The target is the phosphocarrier protein HPr from unclassified Chloroflexota.

Target sequence: MPSIELVVQNPTGLHARPAMLFARAAGACAARVTIENLDREGPPVDAKSLILVLSKGVERGHRIRLTAEGPDADEALRSLRELVESGIGEGAEGAKGA

Starting antibody Fv, numbered sequentially along its heavy (H:) and light (L:) chains: VH: QVQLQQSGPEDVKPGASVKISCKASGYSFTNYVSIVNWVKQSPGKGLEWLAHIFQHGGAHYNPSLKSRATLTVDKSSSTVYLELRSLTSEDSSVYYCARTYIPTPFEYETYWGQGTTVTVSS VL: DIVMTQTPSSLPVSLGDQASISCRSSQSLLEGNGNNFLEWYLQKPGQSPKLLIYKASNRASGVPDRFSGSGSGTDFTLKISRVEAEDLGIYYCFQYLDLIFTFGAGTKLELK

Here is the predicted structure of the unmutated complex.
Amino acid sequence: MPSIELVVQNPTGLHARPAMLFARAAGACAARVTIENLDREGPPVDAKSLILVLSKGVERGHRIRLTAEGPDADEALRSLRELVESGIGEGAEGAKGA
Amino acid sequence: QVQLQQSGPEDVKPGASVKISCKASGYSFTNYVSIVNWVKQSPGKGLEWLAHIFQHGGAHYNPSLKSRATLTVDKSSSTVYLELRSLTSEDSSVYYCARTYIPTPFEYETYWGQGTTVTVSS
Amino acid sequence: DIVMTQTPSSLPVSLGDQASISCRSSQSLLEGNGNNFLEWYLQKPGQSPKLLIYKASNRASGVPDRFSGSGSGTDFTLKISRVEAEDLGIYYCFQYLDLIFTFGAGTKLELK
């Protein structure tokens, strides 16, 4: 199964609105997508579920692994990589106020 | 078989604090994602959700608690704690813990403790 | 907060009747993955609540098939095809869509 590893760099990590945007983007994919926090213990969870994404406690600077299974797996991982690397709706960190 | 054991009843005065424990047994904590919810039930009333806590210690609280509550987790003993501060007679209730295990991304199981009665009397 | 409205508040039945309990949410509980974040609980007298239905329509382990959940978005129904004495008690719906969860006020299933 294809997988990618990313570093979450937005200030909020995967909490609050960024977590909601991430889970929603994963939910738009046909593939099954799981998320694992490589800097904390615990198994991968369904990336399409907000409460399960929040359960991973992903902070700024944490490494995550996304794994996809299904017909659009590679596209799903590319799309989610772009979202995470864009700052997950927090925009450019230098341009965003407090 | 999974069992949740809550600490015993508390009889306290207004202004006091209580700390209720909820200990899980009969399973390995590290093999599953789990979420613990706390639920209040006043005498003759329905269920009110209070808060939840994840394995990593992150928690979210019902605003009705007005920052008077703190949830903590002790992974080594599989125990979650609810601390309630500045108690009033309106806090007299049964408090339940409910632990949800998520053995697969697409199904889960929930177990409830037996409840802890808190009585606040002047 | 998401408000959960249950009807009726009390449902008198005879054993063997079909029973139907309604739950409406103030906003959609449907996620983009097709899941509804709604549960049904039964609390029998003197007992802790017990999960009956998760994700609106999935029976929890050990729950008899006479219980069924249906609905999506804002309107949900719990049905009991054939009420037995052990089914008497108070039924609650519960939403867990966002960070703040809420219960309905409950429906008491009781003998006529």

Every structure and binding outcome described here comes from computational prediction, not measurement.

## Trial 1

What happens on changing H: isoleucine 102 to valine?

Computed binding goes up, and the variant becomes the parent sequence. In CDR-H3, isoleucine rests against Leu52 of the target (whose residues carry no prefix), while the shorter valine only grazes it. H:Ile35 gains contact with Ile51 and H:Pro105 with Val45, although H:His56 loses hydrogen bonds to Arg40 and the Gly57 backbone. The benefit may lie in this neighbouring packing.

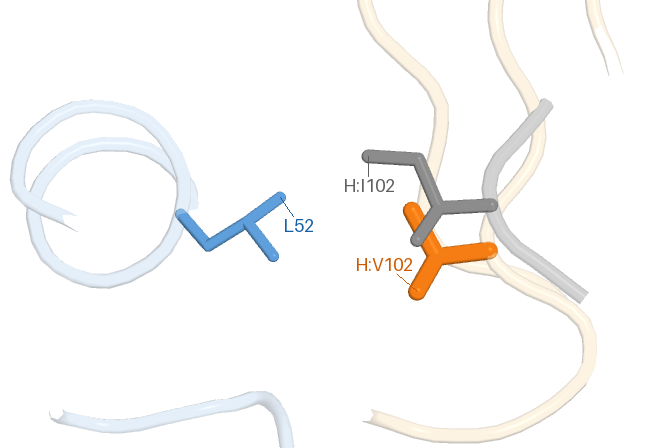
H: isoleucine 102 to valine beside Leu52, with the old side chain gray, the new one orange and target residues blue. In every panel, a dashed line is a polar contact in that particular model; the discussion ignores those that don't recur across predictions.

## Trial 2

What follows from combining H: phenylalanine 54 to tryptophan, L: glycine 32 to arginine, L: phenylalanine 37 to methionine and L: leucine 99 to threonine?

The modelled interface deteriorates, so the parent sequence stays. In CDR-H2, tryptophan covers Ile51, Leu54 and Ser55 just as phenylalanine does. L:Arg32 reaches Gly27, L:Met37 loosens contact with Ser49, and position L:99 remains peripheral. Both H:Ile35 and H:His52 lose Ile51, so poorer burial of that hydrophobic side chain is a plausible cost.

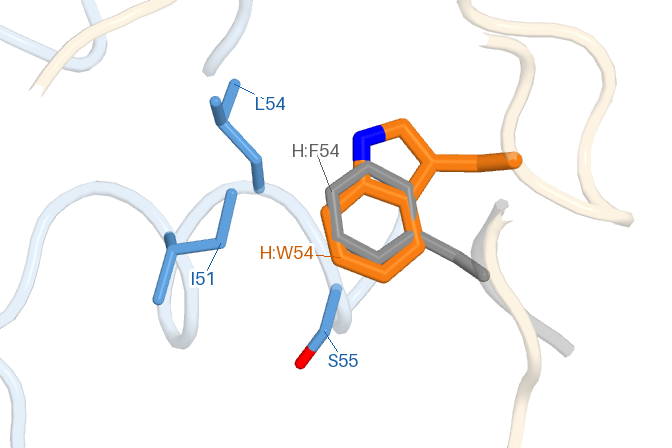
H: phenylalanine 54 to tryptophan, with Ile51, Leu54 and Ser55.

## Trial 3

How does the design respond to H: glycine 58 to arginine, H: valine 102 to isoleucine, L: phenylalanine 37 to aspartate and L: leucine 97 to alanine?

The predicted effect is positive, and all four substitutions carry forward, including the reversal of trial 1. Where glycine has no stable partner, H:Arg58 extends from CDR-H2 to lie against His15 and form a salt bridge with Glu59. L:Asp37 gives up Ser49, while H:Ile102 and L:Ala97 only brush the target. The charge pair may help, but the binder also shifts position, and no substitution can be credited alone.

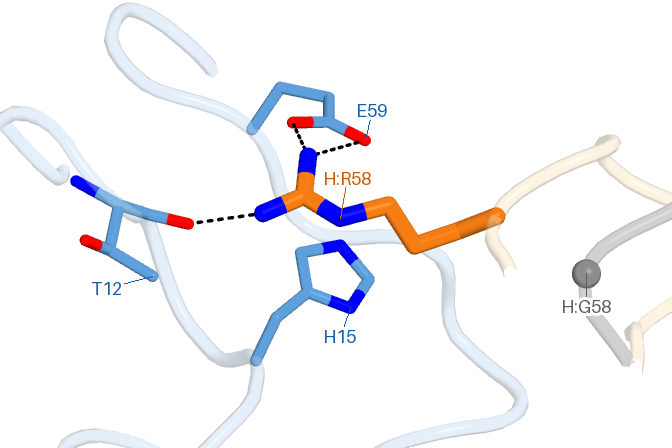
H: glycine 58 to arginine, with Thr12, His15 and Glu59.

## Trial 4

What does L: phenylalanine 101 to tyrosine do?

Computed binding is about level, and the parent sequence is kept. Adding a hydroxyl to this CDR-L3 ring loosens its packing against Ile51, which suggests that this particular contact contributes little.

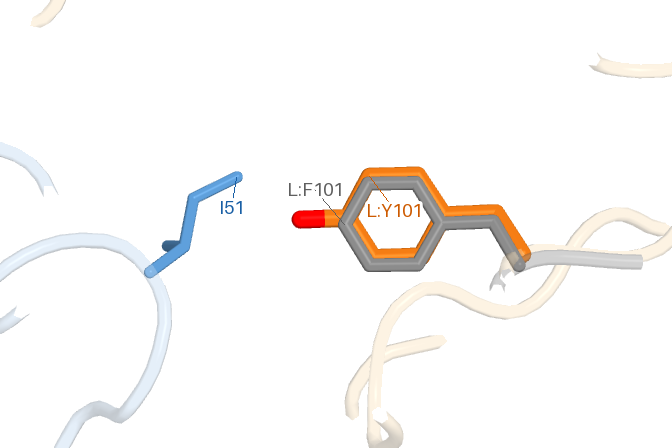
L: phenylalanine 101 to tyrosine, beside Ile51.

## Trial 5

What comes of H: isoleucine 35 to glutamate, H: arginine 58 to valine and H: isoleucine 102 to tyrosine?

The predicted effect is roughly neutral, and none is adopted. H:Val58 touches Gly57 but cannot pair with Glu59, and H:His56 loses hydrogen bonds to the target backbone. Meanwhile H:Glu35 still meets Ile51, H:Tyr102 settles against Leu52, H:His60 hydrogen-bonds to His15, and the light chain gains contacts with Leu50. Gains and losses may cancel.

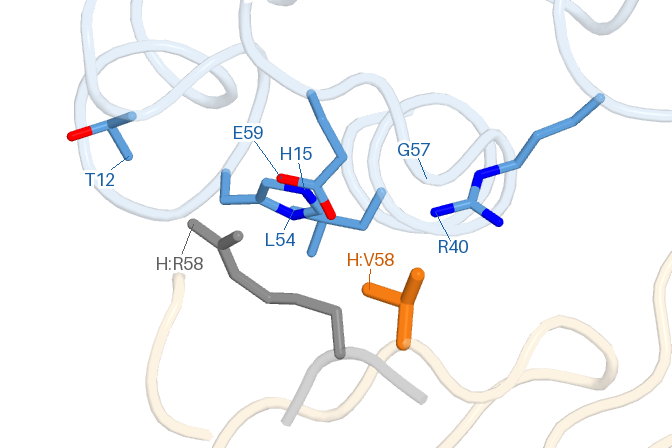
H: arginine 58 to valine, with target residues including His15, Gly57 and Glu59.

## Trial 6

How does H: isoleucine 35 to valine fare?

The variant is about as likely to bind, by the model, and the parent sequence stands. One carbon shorter, this CDR-H1 side chain no longer reaches Ile51. That loss alone seems tolerable, perhaps because other residues still surround Ile51.

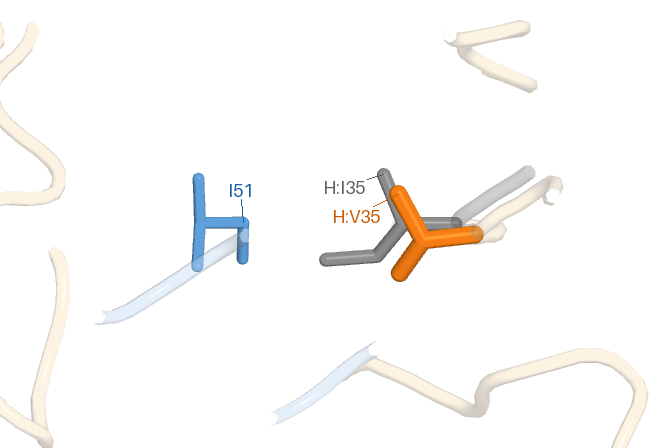
H: isoleucine 35 to valine, beside Ile51.

## Trial 7

What is the effect of L: asparagine 33 to aspartate, L: tyrosine 96 to lysine, L: aspartate 98 to phenylalanine and L: phenylalanine 101 to tyrosine?

This variant is expected to be a weaker binder and is set aside. In CDR-L1, L:Asn33 hydrogen-bonds to Asp46, whereas aspartate puts one negative charge beside another. In CDR-L3, L:Phe98 forfeits the salt bridge to Arg24, and L:Lys96 and L:Tyr101 largely withdraw from Ile51. Poorer charge matching and thinner packing probably both contribute.

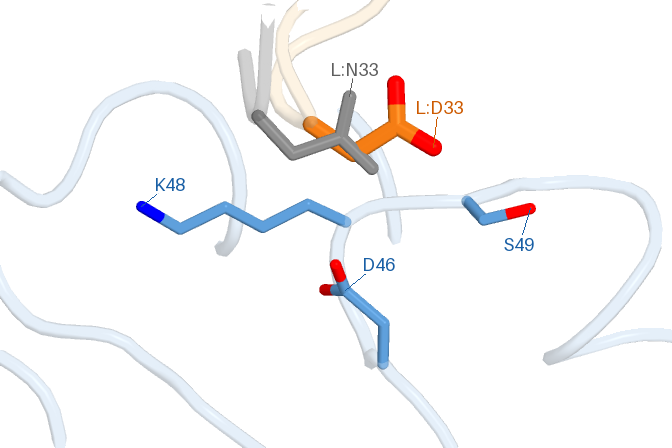
L: asparagine 33 to aspartate, with Asp46, Lys48 and Ser49.

## Trial 8

What about L: tyrosine 96 to phenylalanine?

Computed binding hardly moves, so the parent sequence keeps tyrosine. Either ring lies against Ile51, and L:Glu31 adds a hydrogen bond to the Leu50 backbone. The hydroxyl appears dispensable.

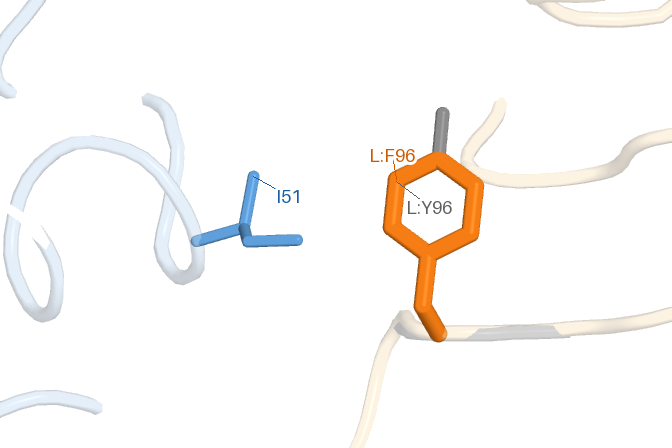
L: tyrosine 96 to phenylalanine, beside Ile51.

## Trial 9

What happens with H: histidine 60 to leucine, H: phenylalanine 106 to tyrosine and L: phenylalanine 101 to leucine?

The modelled interface improves, and all three enter the parent sequence. H:His60 contacts Leu54 alone, while the nonpolar leucine spans His15, Ala16 and Leu54. Nearby, the H:Ala59 backbone gains a hydrogen bond to His15. H:Arg58 trades its salt bridge for packing against Glu59 and a hydrogen bond to the Val58 backbone, while H:His56 loses its bond to Ser55. Neither H:Tyr106 nor L:Leu101 holds a stable contact, so CDR-H2 is the likeliest source of the gain, though H:Leu60 is not tested alone.

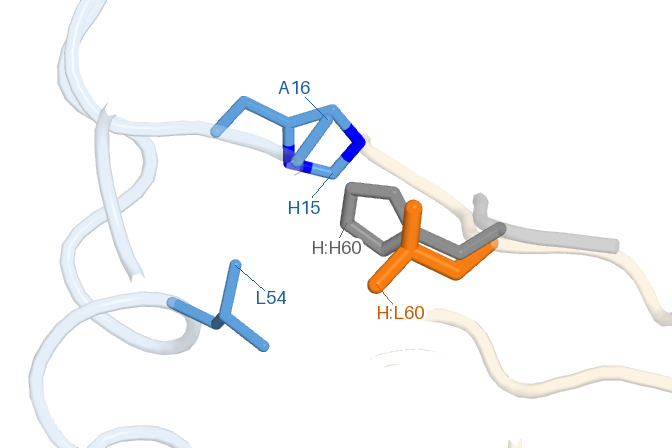
H: histidine 60 to leucine, with His15, Ala16 and Leu54.

## Trial 10

Where do H: phenylalanine 54 to tryptophan, H: alanine 59 to valine, L: glutamate 31 to aspartate and L: asparagine 33 to threonine lead?

Computed binding goes down, and nothing carries forward. H:Trp54 retains the same partners, and H:Val59 preserves the backbone bond to His15. In CDR-L1, however, the shorter L:Asp31 loses the hydrogen bond to Ser49, and L:Thr33 loses the one to Asp46. H:Ile35 also leaves Ile51, and H:Leu60 leaves Leu54. A new backbone bond between L:Gly32 and Lys48 apparently cannot compensate.

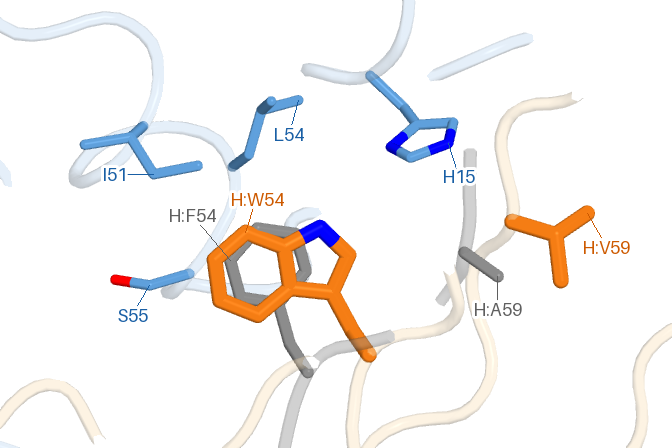
H: phenylalanine 54 to tryptophan and H: alanine 59 to valine, with His15, Ile51, Leu54 and Ser55.

## Trial 11

How do H: phenylalanine 54 to glutamate, L: glutamate 31 to aspartate and L: glycine 32 to asparagine act together?

By the model, the variant is less likely to bind, so the parent sequence remains. H:Glu54 keeps Ser55 but loses Ile51 and Leu54, hydrophobic partners ill suited to a carboxylate. L:Asp31 lets go of Ser49, and L:Tyr96 of Ile51. These losses seem to outweigh new hydrogen bonds from L:Asn32 to the backbones of Ala23 and Lys48.

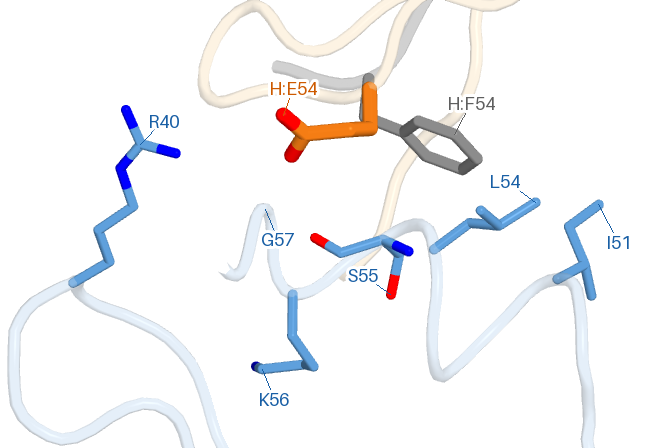
H: phenylalanine 54 to glutamate, with target residues including Ile51, Leu54 and Ser55.

## Trial 12

What results from H: histidine 52 to tryptophan, H: arginine 58 to threonine and L: glycine 32 to phenylalanine?

The predicted effect is strongly negative, and the set is dropped. Both new rings add packing, H:Trp52 against Ile51 and L:Phe32 against Arg24 and Gly27. Yet H:Thr58 lacks arginine's hydrogen bonds to the Thr12 and Val58 backbones, H:Ala59 loses His15, and H:Leu60 loses His15 and Ala16. Disruption of this CDR-H2 patch may explain the drop better than losing arginine alone, which trial 5 tolerates in an earlier parent sequence.

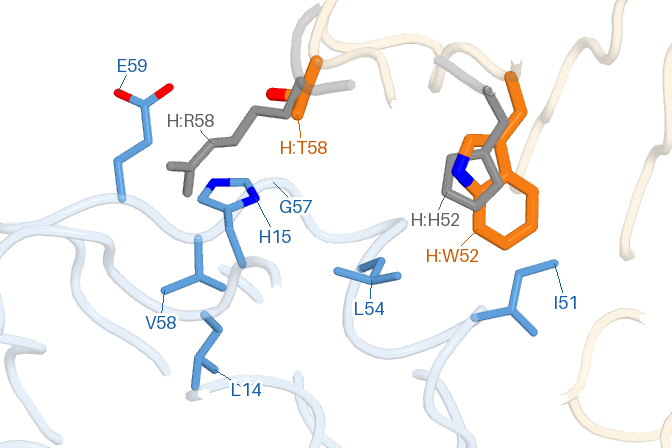
H: arginine 58 to threonine and H: histidine 52 to tryptophan, with target residues including His15, Ile51 and Val58.

## Trial 13

What do H: isoleucine 35 to proline, L: glutamate 31 to aspartate and L: glycine 32 to tyrosine bring?

Computed binding goes down sharply, leaving the parent sequence in place. L:Tyr32 spreads over Arg24, Gly27 and Lys48, but its neighbours disengage, L:Asp31 from Ser49 and L:Asn33 from Lys48. H:Pro35 scarcely reaches Ile51, and L:Tyr96 loses it. Introducing proline and removing glycine both restrict the backbone, which may distort these loops.

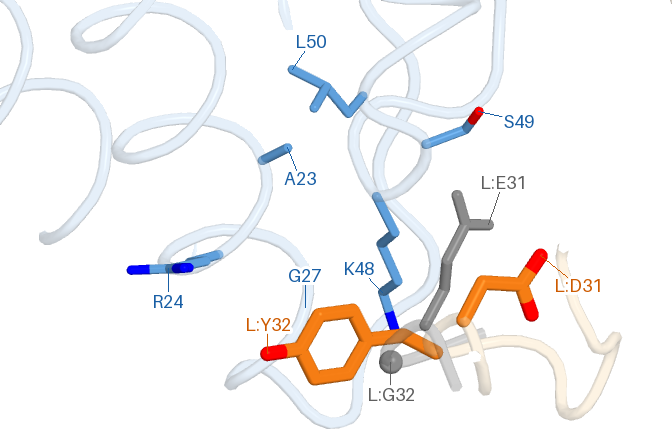
L: glycine 32 to tyrosine and L: glutamate 31 to aspartate, with target residues including Arg24, Gly27, Lys48 and Ser49.

## Trial 14

What follows H: histidine 56 to tyrosine, H: leucine 60 to threonine and L: glycine 32 to isoleucine?

A much weaker binder is expected, and the variant is discarded. H:Tyr56 keeps Arg40 and adds Lys56, while L:Ile32 meets Gly27. The smaller, more polar H:Thr60 loses all of leucine's partners. The hydrogen bonds from H:Ala59 to His15 and H:Arg58 to Val58 also vanish, although the Glu59 salt bridge returns. This roughly reverses the contact changes of trial 9, again pointing to H:Leu60 without isolating it.

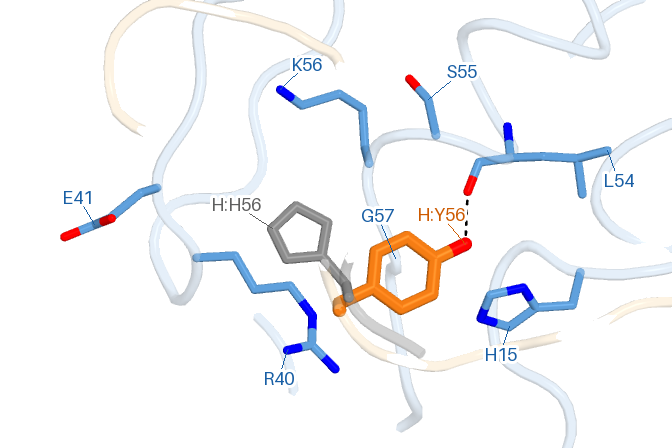
H: histidine 56 to tyrosine, with target residues including Arg40 and Lys56.

## Trial 15

How does the design fare with H: isoleucine 35 to valine, L: tyrosine 96 to leucine and L: leucine 99 to arginine?

The modelled interface deteriorates, and the parent sequence is retained. L:Leu99 sits against the nonpolar Ala16, Met20 and Leu50, of which the charged arginine keeps only Ala16. H:Val35 and L:Leu96 both miss Ile51, and H:Leu60 loses Leu54. Since H:Val35 alone is about neutral in trial 6, the light-chain substitutions or the combined loss of packing are likelier causes.

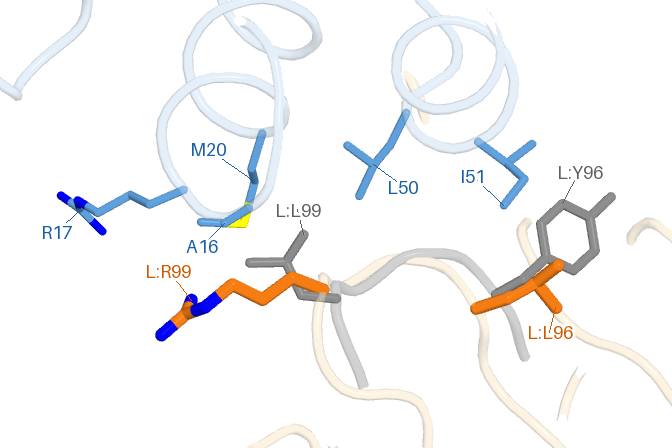
L: leucine 99 to arginine and L: tyrosine 96 to leucine, with Ala16, Arg17, Met20, Leu50 and Ile51.

## What the target wants

The best design is the one from trial 9. It is expected to be a far stronger binder than the start, and its interface is predicted with confidence. It differs from the start by H:Arg58, H:Leu60, H:Tyr106, L:Asp37, L:Ala97 and L:Leu101.

Final sequence: VH: QVQLQQSGPEDVKPGASVKISCKASGYSFTNYVSIVNWVKQSPGKGLEWLAHIFQHGRALYNPSLKSRATLTVDKSSSTVYLELRSLTSEDSSVYYCARTYIPTPYEYETYWGQGTTVTVSS VL: DIVMTQTPSSLPVSLGDQASISCRSSQSLLEGNGNNDLEWYLQKPGQSPKLLIYKASNRASGVPDRFSGSGSGTDFTLKISRVEAEDLGIYYCFQYADLILTFGAGTKLELK

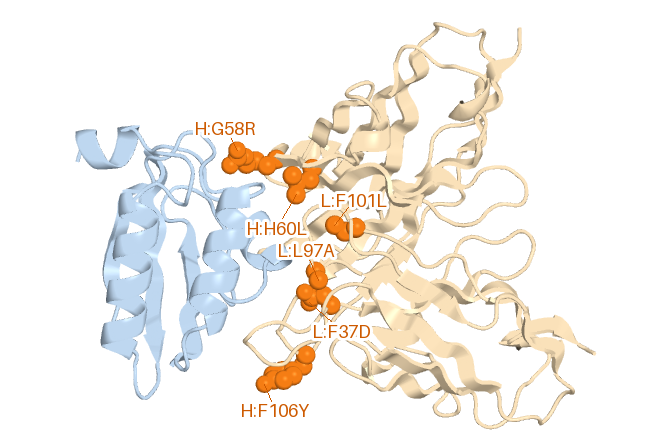
The final complex, with the target pale blue, the binder pale orange and side chains that differ from the start as orange spheres.

The predictions favor hydrophobic cover for the target helix bearing Leu50, Ile51 and Leu54. Aromatic rings at H:54 and L:96 supply it, supported by H:Val33 and H:Ile35, while leucines at H:60 and L:99 extend it toward His15, Ala16 and Met20.

Around this core, they favor polar groups with suitable reach: H:Arg58 to the Thr12 and Val58 backbones, the H:Ala59 backbone to His15, L:Glu31 to Ser49 and a neutral L:Asn33 to Asp46.

They disfavor charge at H:54, L:96 or L:99, tryptophan at H:54, an acid beside Asp46, a shorter side chain at L:31, threonine at H:58 or H:60, and replacing L:Gly32, even when that adds contacts. Each of these cautions comes from combined substitutions, so the individual costs remain uncertain.